User: My target is the sporulation protein YabP from a Bacillota bacterium: MAESKIPGTEHKLVLLNQEQMDLSGISRVESFNPEEILLETSLGLLTIKGEGLDMHNLNLERGVVEIAGLVTEIRYSERTAGKRSILEKIFR

The starting binder is a nanobody: QVQLQESGGGLVQAGGSLRLSCAASGNTDDIDSMGWYRQAPGKEREFVAAIFDGGNTSYADSVKGRFTISRDNAKNTVYLQMNSLKPEDTAVYYCASLNTDYWGQGTQVTVSS

Folding the sequences together gives this model.
């Protein structure tokens, strides 16, 4: 029934009312608890902080994740190439 | 290395209950969060339930209120209590470590109408 449409490694984040988040381009769930979710994307690590966070759908084959709960912070950070990032933090 | 072994699957009539178990063995020091996934023939594997360090749990909408995940840390075992089973719950159920790539071999659950 459903058509498979694969646009490649596109990453999208849609947040509705700070309470519903739809994500694409997710390759791995690195960690998950109700206050913090750490996801691996093709663009780097994505940290989501909040209250009462919950994953309702997790389709790793399509890279789709649906999160409910109050979202208070969304932060992207560099992956393993963050060696230069460590030096930058030391200098500021 | 870690081995995950599921048990408790079987054939049950609609409305019935089953309890699945997932025993972890080997070097389990880094296993923090455990979950259950399922895959019906011809369908994608889908998330069912998870239990995290500290005892927090999360459920897919389709099983919320019917399934309960729990953990016995002394036995390194995670359970899935499945109540009010429906034919749509028919699938191979997999135990997995959520922050690593360890997966069990799966256990078949078949719900007849």
């Amino acid at each position: 029934m459903a058509e498979s449409k694969i646009p490649g490694t596109e990453h999208k984040l849609v947040l509705l009312n700070q309470e519903q988040m739809d994500l694409s381009g997710i390759s791995r769930v690195e960690s998950f608890n109700p206050e913090e979710i750490l996801l691996e994307t093709s663009l780097g690590l994505l940290t989501i902080k909040g209250e009462g966070l919950d994953m309702h759908n997790l389709n790793l084959e399509r890279g789709v994740v649906e999160i409910a709960g109050l979202v208070t912070e969304i932060r992207y950070s560099e992956r393993t190439a963050g060696k230069r990032s460590i030096l930058e933090k030391i200098f500021r | 290395q870690v081995q995950l072994q599921e048990s408790g699957g079987g054939l049950v009539q609609a409305g019935g209950s089953l309890r699945l178990s997932c025993a972890a063995s080997g070097n389990t020091d880094d296993i923090d969060s455990m979950g259950w996934y399922r895959q019906a023939p011809g369908k994608e594997r889908e998330f069912v339930a998870a239990i995290f360090d500290g005892g927090n749990t999360s459920y897919a909408d389709s099983v919320k209120g019917r399934f309960t995940i729990s953990r016995d840390n002394a036995k390194n075992t995670v359970y899935l209590q499945m109540n009010s089973l429906k034919p749509e719950d028919t699938a191979v159920y997999y135990c997995a470590s959520l922050n690593t790539d360890y997966w069990g071999q799966g256990t078949q659950v078949t719900v007849s109408s």

How does it sit on the target?

Model: The structures and binding effects here all come from computation, not measurement. Residues are numbered sequentially along each chain, without an antibody numbering scheme.

The binder's framework residues Tyr37 and Phe47 rest on target Leu58, while its Glu44, Asp61 and Lys64 make polar contacts with target Asn59, His56 and Asp54, respectively. In the binder's CDR2 loop, Phe52 meets target Phe32, Asn56 lies against target Pro34, and Ser58 hydrogen-bonds to target Asp54 and the Met55 backbone.

User: Each trial mutates the best design so far. Is Asn56Leu a stronger binder than the start, or a weaker one?

Model: A weaker one, by prediction. Asparagine lies against target Pro34, whereas the leucine variant has no reliable pose, so contacts can't explain the loss.

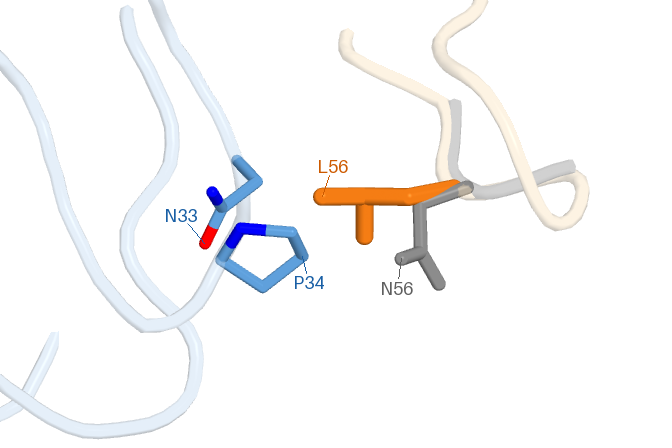
Asn56Leu is overlaid on the earlier pose, with the old side chain gray, the new one orange, and target Asn33 and Pro34 blue. The close-ups each come from a single predicted structure, whose polar contacts are dashed; the text counts only contacts that most of the models share.

User: Give me a call on Ser58Ala: keep, cut, or indifferent?

Model: Keep; predicted binding improves. Serine's hydrogen bonds to target Asp54 and Met55 give way to alanine packing against Met55. Binder Trp103 also gains contact with target Glu61, while binder Asn56 leaves target Pro34. A small nonpolar group may suit this spot better than a hydroxyl, which is costly to strip of water.

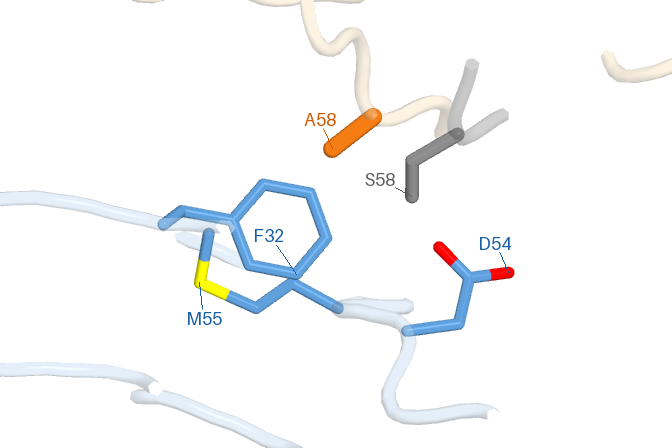
Ser58Ala is shown with target Phe32, Asp54 and Met55.

User: How would Phe52Met change the interaction?

Model: It would be expected to weaken it. The ring now nestles among target Val29, Phe32, Met55 and Leu58, and with methionine the binder's placement becomes uncertain. A flexible chain may fill this hydrophobic patch less well.

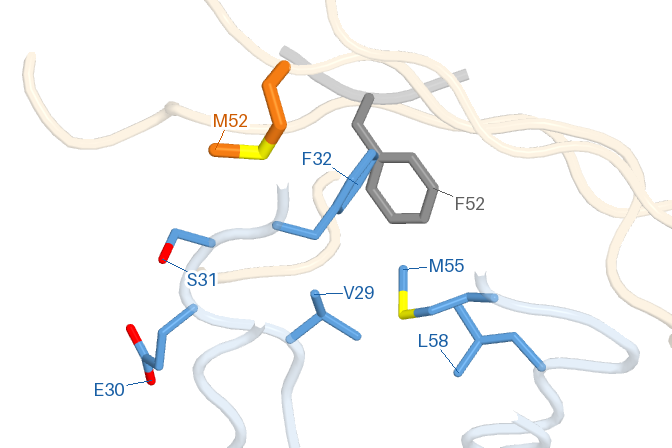
Phe52Met is shown with target Val29, Phe32, Met55 and Leu58.

User: Does Ala50Trp sacrifice binding strength?

Model: Yes, predicted strength falls sharply. Alanine only grazes target Leu58, and tryptophan yields no dependable pose. There may simply be no room for so large a side chain.

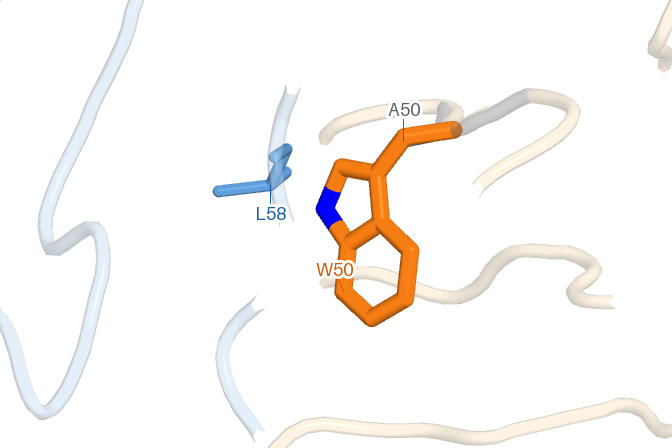
Ala50Trp is overlaid on the earlier pose beside target Leu58.

User: Is Tyr59Arg stronger or weaker than the best design so far?

Model: Much stronger in the predictions, so it is carried forward with Ser58Ala. Tyrosine merely brushes target Met55 and His56, whereas arginine forms a salt bridge with target Asp54, a plausible source of the gain. Elsewhere, binder Asn99 gains a hydrogen bond to the target's Val29 backbone, though binder Asp101 comes close to the like-charged target Glu61.

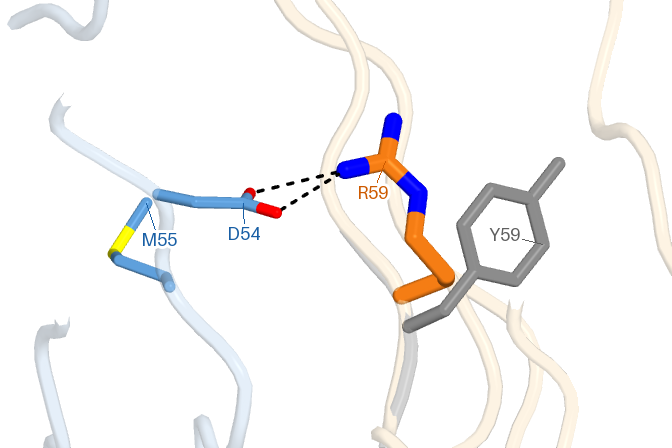
Tyr59Arg is shown with target Asp54 and Met55.

User: Keep or cut Phe52Tyr?

Model: Cut; modelled binding is far worse. Phenylalanine's fit against target Val29, Phe32, Met55 and Leu58 gives way to an uncertain pose. The only addition is a hydroxyl, suggesting that the patch tolerates extra length or polarity poorly.

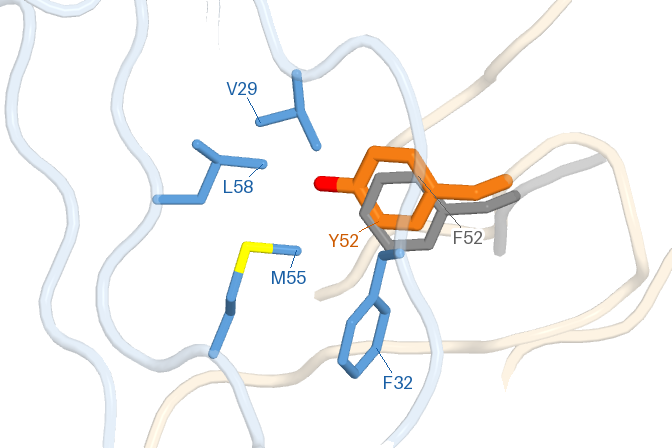
Phe52Tyr is shown with target Val29, Phe32, Met55 and Leu58.

User: What would Thr57Gly do to the interaction?

Model: It is predicted to weaken it greatly. Both residues only skim target Phe32 and Asp54, although binder Trp103 loses its contact with target Glu61. The local contacts explain little; glycine may loosen the backbone that positions its neighbours.

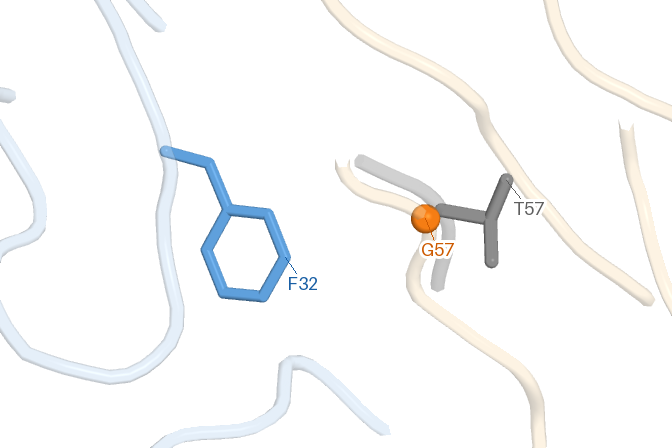
Thr57Gly is shown with target Phe32.

User: Does Phe52Lys cost binding strength?

Model: Yes, the computed loss is large, and no trustworthy pose emerges. Lysine would put a charge where the ring meets the hydrophobic patch around target Phe32, which is probably unfavorable.

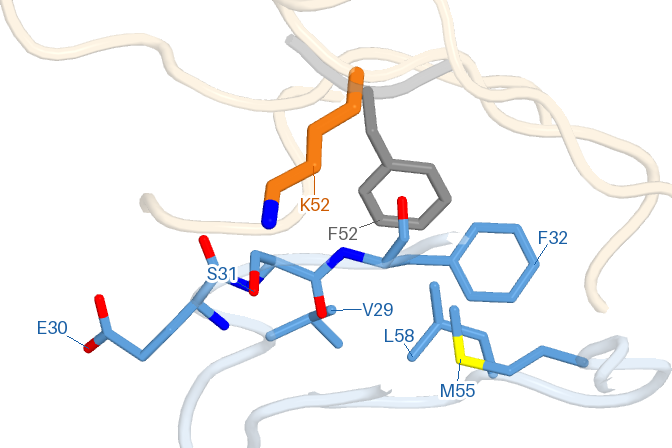
Phe52Lys is overlaid on the earlier pose near target Val29, Phe32, Met55 and Leu58.

User: Which describes Asn99Phe, in CDR3: stronger or weaker?

Model: Far weaker, as modelled. Asparagine lies against target Arg28 and hydrogen-bonds to the target's Val29 backbone. Phenylalanine packs against Val29, but its ring cannot make that bond. Binder Asp101 also no longer sits near target Glu61, yet any relief from repulsion apparently fails to compensate.

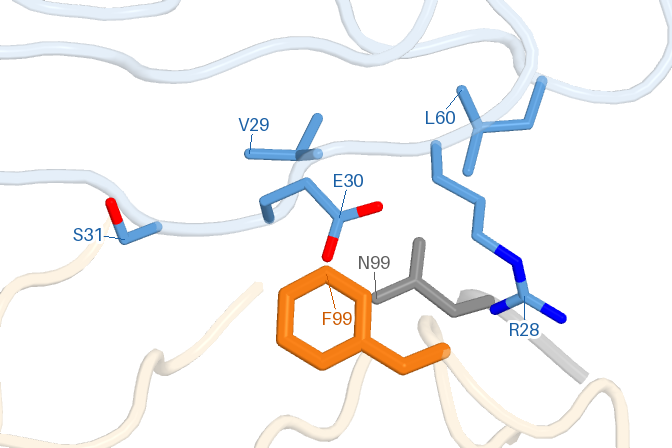
Asn99Phe is shown with target Arg28, Val29 and Leu60.

User: What is your call on Ala58Leu?

Model: Cut; predicted binding drops steeply. Alanine fits against target Met55, while the leucine variant cannot be placed with confidence. Together with the serine comparison, this suggests that the position favors a side chain both nonpolar and small.

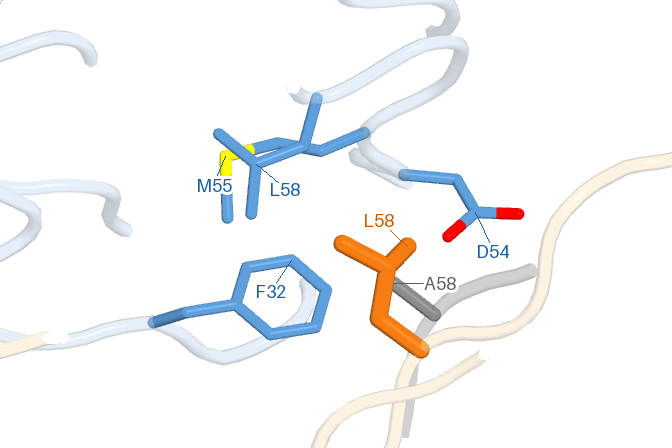
Ala58Leu is shown with target Phe32, Asp54, Met55 and Leu58.

User: How would Asn56Gln affect the interaction?

Model: It would weaken it, according to the prediction. In the best design so far, asparagine touches target Phe32 and Asn33 and hydrogen-bonds to the Phe32 backbone. Glutamine touches both and reaches target Pro34, and binder Leu98 gains packing with target Leu58, but the hydrogen bond disappears. The extra carbon probably carries the amide out of position.

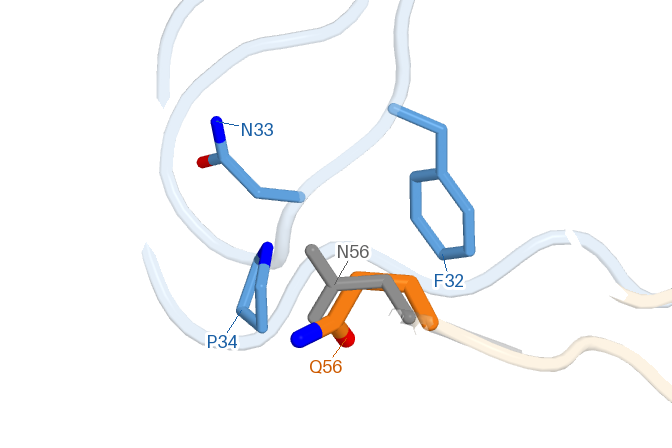
Asn56Gln is shown with target Phe32, Asn33 and Pro34.

User: Does Asp29Glu, in CDR1, sacrifice strength?

Model: No, computed strength is about the same. Neither acidic residue makes a consistent contact with the target. With no clear gain, aspartate stays.

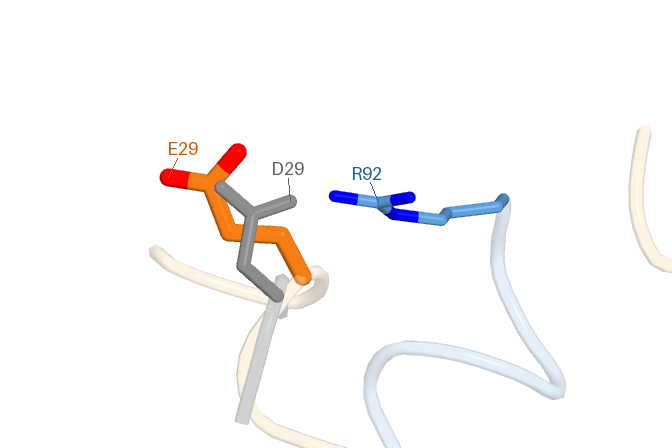
Asp29Glu is shown with target Arg92.

User: Does Phe52Leu make a stronger binder or a weaker one?

Model: A much weaker one is predicted, with no convincing pose. Leucine is hydrophobic, but it presumably cannot span target Val29, Phe32, Met55 and Leu58 as the flat ring does. Shape seems to matter along with polarity.

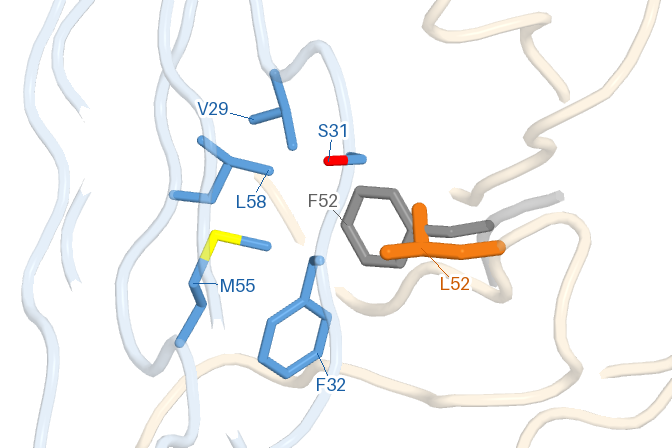
Phe52Leu is shown with target Val29, Phe32, Met55 and Leu58.

User: Keep, cut, or indifferent on Thr57Val?

Model: Cut; expected binding is far worse. Valine skims target Phe32 and Asp54 just as threonine does, but binder Arg59 loses its salt bridge to Asp54. The close approach of binder Asp101 to target Glu61 also goes. Glycine and valine both lack threonine's hydroxyl, so that group may help organize this stretch of CDR2.

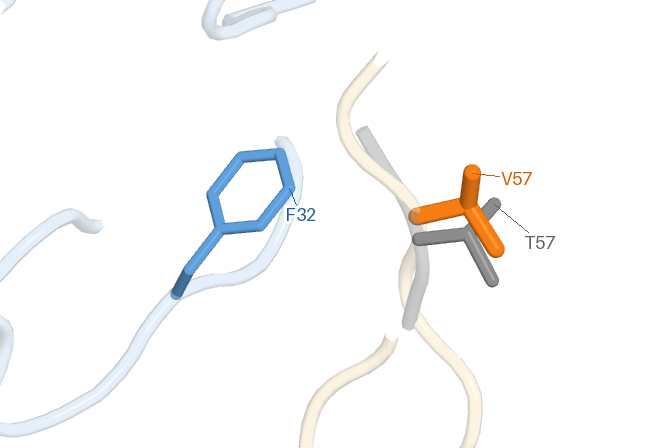
Thr57Val is shown with target Phe32.

User: How would Asn99Tyr change the interaction?

Model: It would weaken it greatly, by prediction. Tyrosine retains both the contact with target Arg28 and the hydrogen bond to the target's Val29 backbone, and adds packing against target Val29 and Leu60. Binder Asn56 loses contact with target Asn33, but these changes don't readily explain so large a drop.

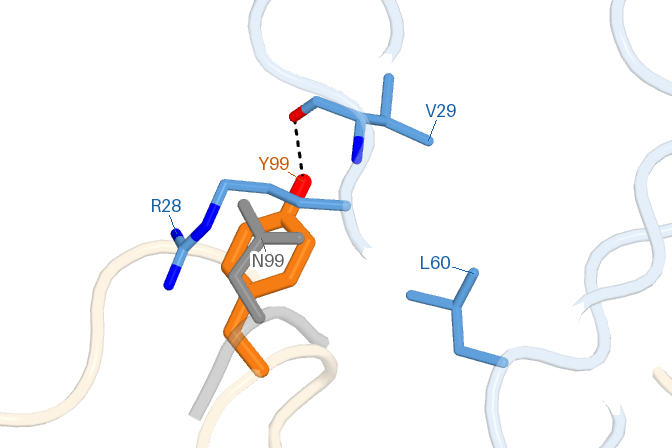
Asn99Tyr is shown with target Arg28, Val29 and Leu60.

User: Does Arg59Val give up binding strength?

Model: Yes, modelled strength declines. The salt bridge to target Asp54 is lost, and the short, uncharged valine only brushes target Met55 and His56, as the original tyrosine does.

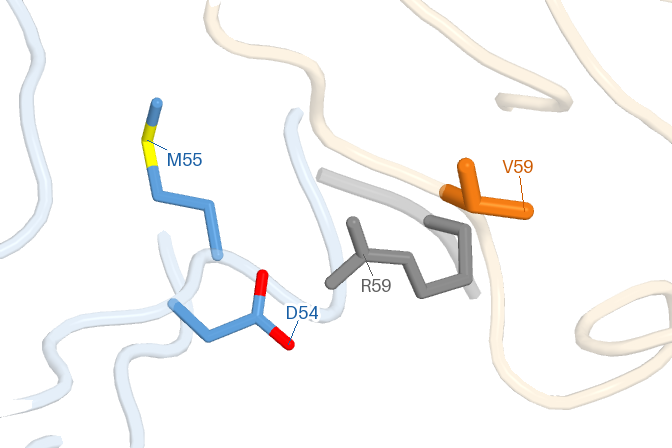
Arg59Val is shown with target Asp54 and Met55.

User: And Arg59Gln: stronger or weaker than the best design so far?

Model: Weaker, as computed. Glutamine likewise trades the bridge to target Asp54 for glancing contact with target Met55 and His56. Polarity alone seems insufficient, which points to arginine's charge and reach.

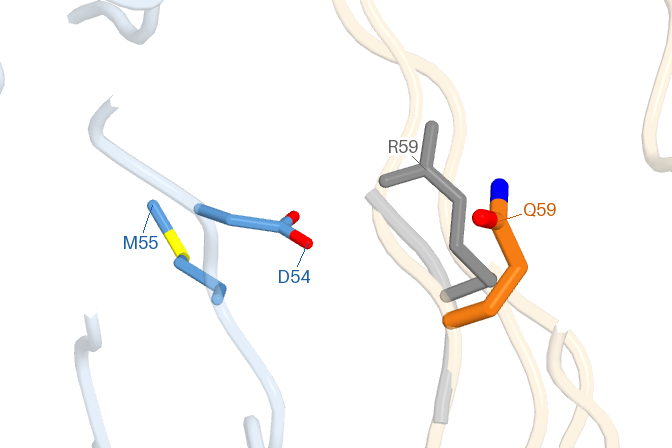
Arg59Gln is shown with target Asp54 and Met55.

User: Give me a call on Asn99Leu.

Model: Cut; predicted binding is much worse. Asparagine's contacts with target Arg28 and Val29 give way to an unresolved pose. Leucine is roughly similar in shape, so the fit may depend on a compact polar amide, which phenylalanine and tyrosine also lack.

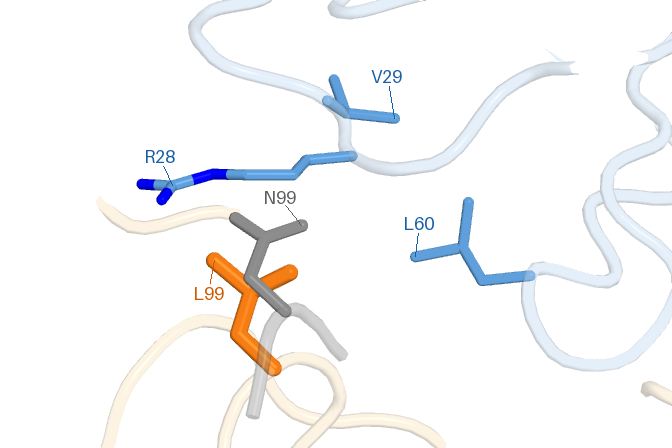
Asn99Leu is shown with target Arg28, Val29 and Leu60.

User: How would Leu98Pro, in CDR3, change the interaction?

Model: It is predicted to strengthen it greatly, and it is kept. Leucine only grazes target Leu58 and Leu60, whereas proline settles against Leu58, and the pose shifts. Binder Ala24 and Thr28 now meet target Phe91, the backbone of binder Ile31 hydrogen-bonds to target Lys89, and binder Asp101 is no longer close to target Glu61. Proline restricts the backbone and may hold CDR3 in a shape that permits this broader interface.

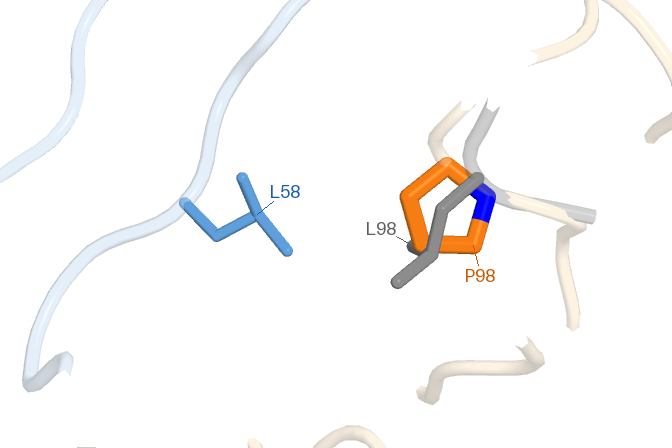
Leu98Pro is shown beside target Leu58, with the old binder overlaid on the new pose.

User: Which design comes out best overall?

Model: The Ser58Ala/Tyr59Arg/Leu98Pro design, which has a confidently modelled interface and far better predicted binding than the start.

Its sequence is: QVQLQESGGGLVQAGGSLRLSCAASGNTDDIDSMGWYRQAPGKEREFVAAIFDGGNTARADSVKGRFTISRDNAKNTVYLQMNSLKPEDTAVYYCASPNTDYWGQGTQVTVSS

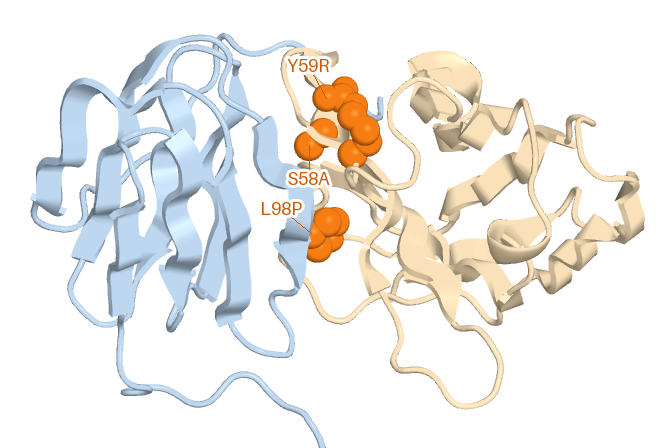
The final complex shows the target in pale blue and the binder in pale orange, with the side chains of Ser58Ala/Tyr59Arg/Leu98Pro as orange spheres.

User: What does this target want from a binder?

Model: The predictions favor closely fitted nonpolar groups over target Val29, Phe32, Met55 and Leu58. On the binder, that means phenylalanine at 52, a small alanine at 58 and proline at 98, supported by Phe47. They also favor compact amides at binder positions 56 and 99 for hydrogen bonds to the target backbone, and threonine at 57 despite its light contact.

Around that core, they favor complementary charges, with the clearest case being binder Arg59 against target Asp54. In the final model, binder Asp32, Glu44, Arg45, Asp53 and Arg71 also pair with target Arg28, Arg62, Glu61, Lys89 and Glu88, respectively. Binder Ala24, Thr28, Ile31, Met34, Asn76 and Val78 gather around target Phe91. No trial tests those additional binder positions directly.

The predictions argue against bulk at binder positions 50 and 58, replacing the ring at 52, an uncharged residue at 59, and longer or more hydrophobic substitutes for the asparagines at 56 and 99, even when they touch more of the target.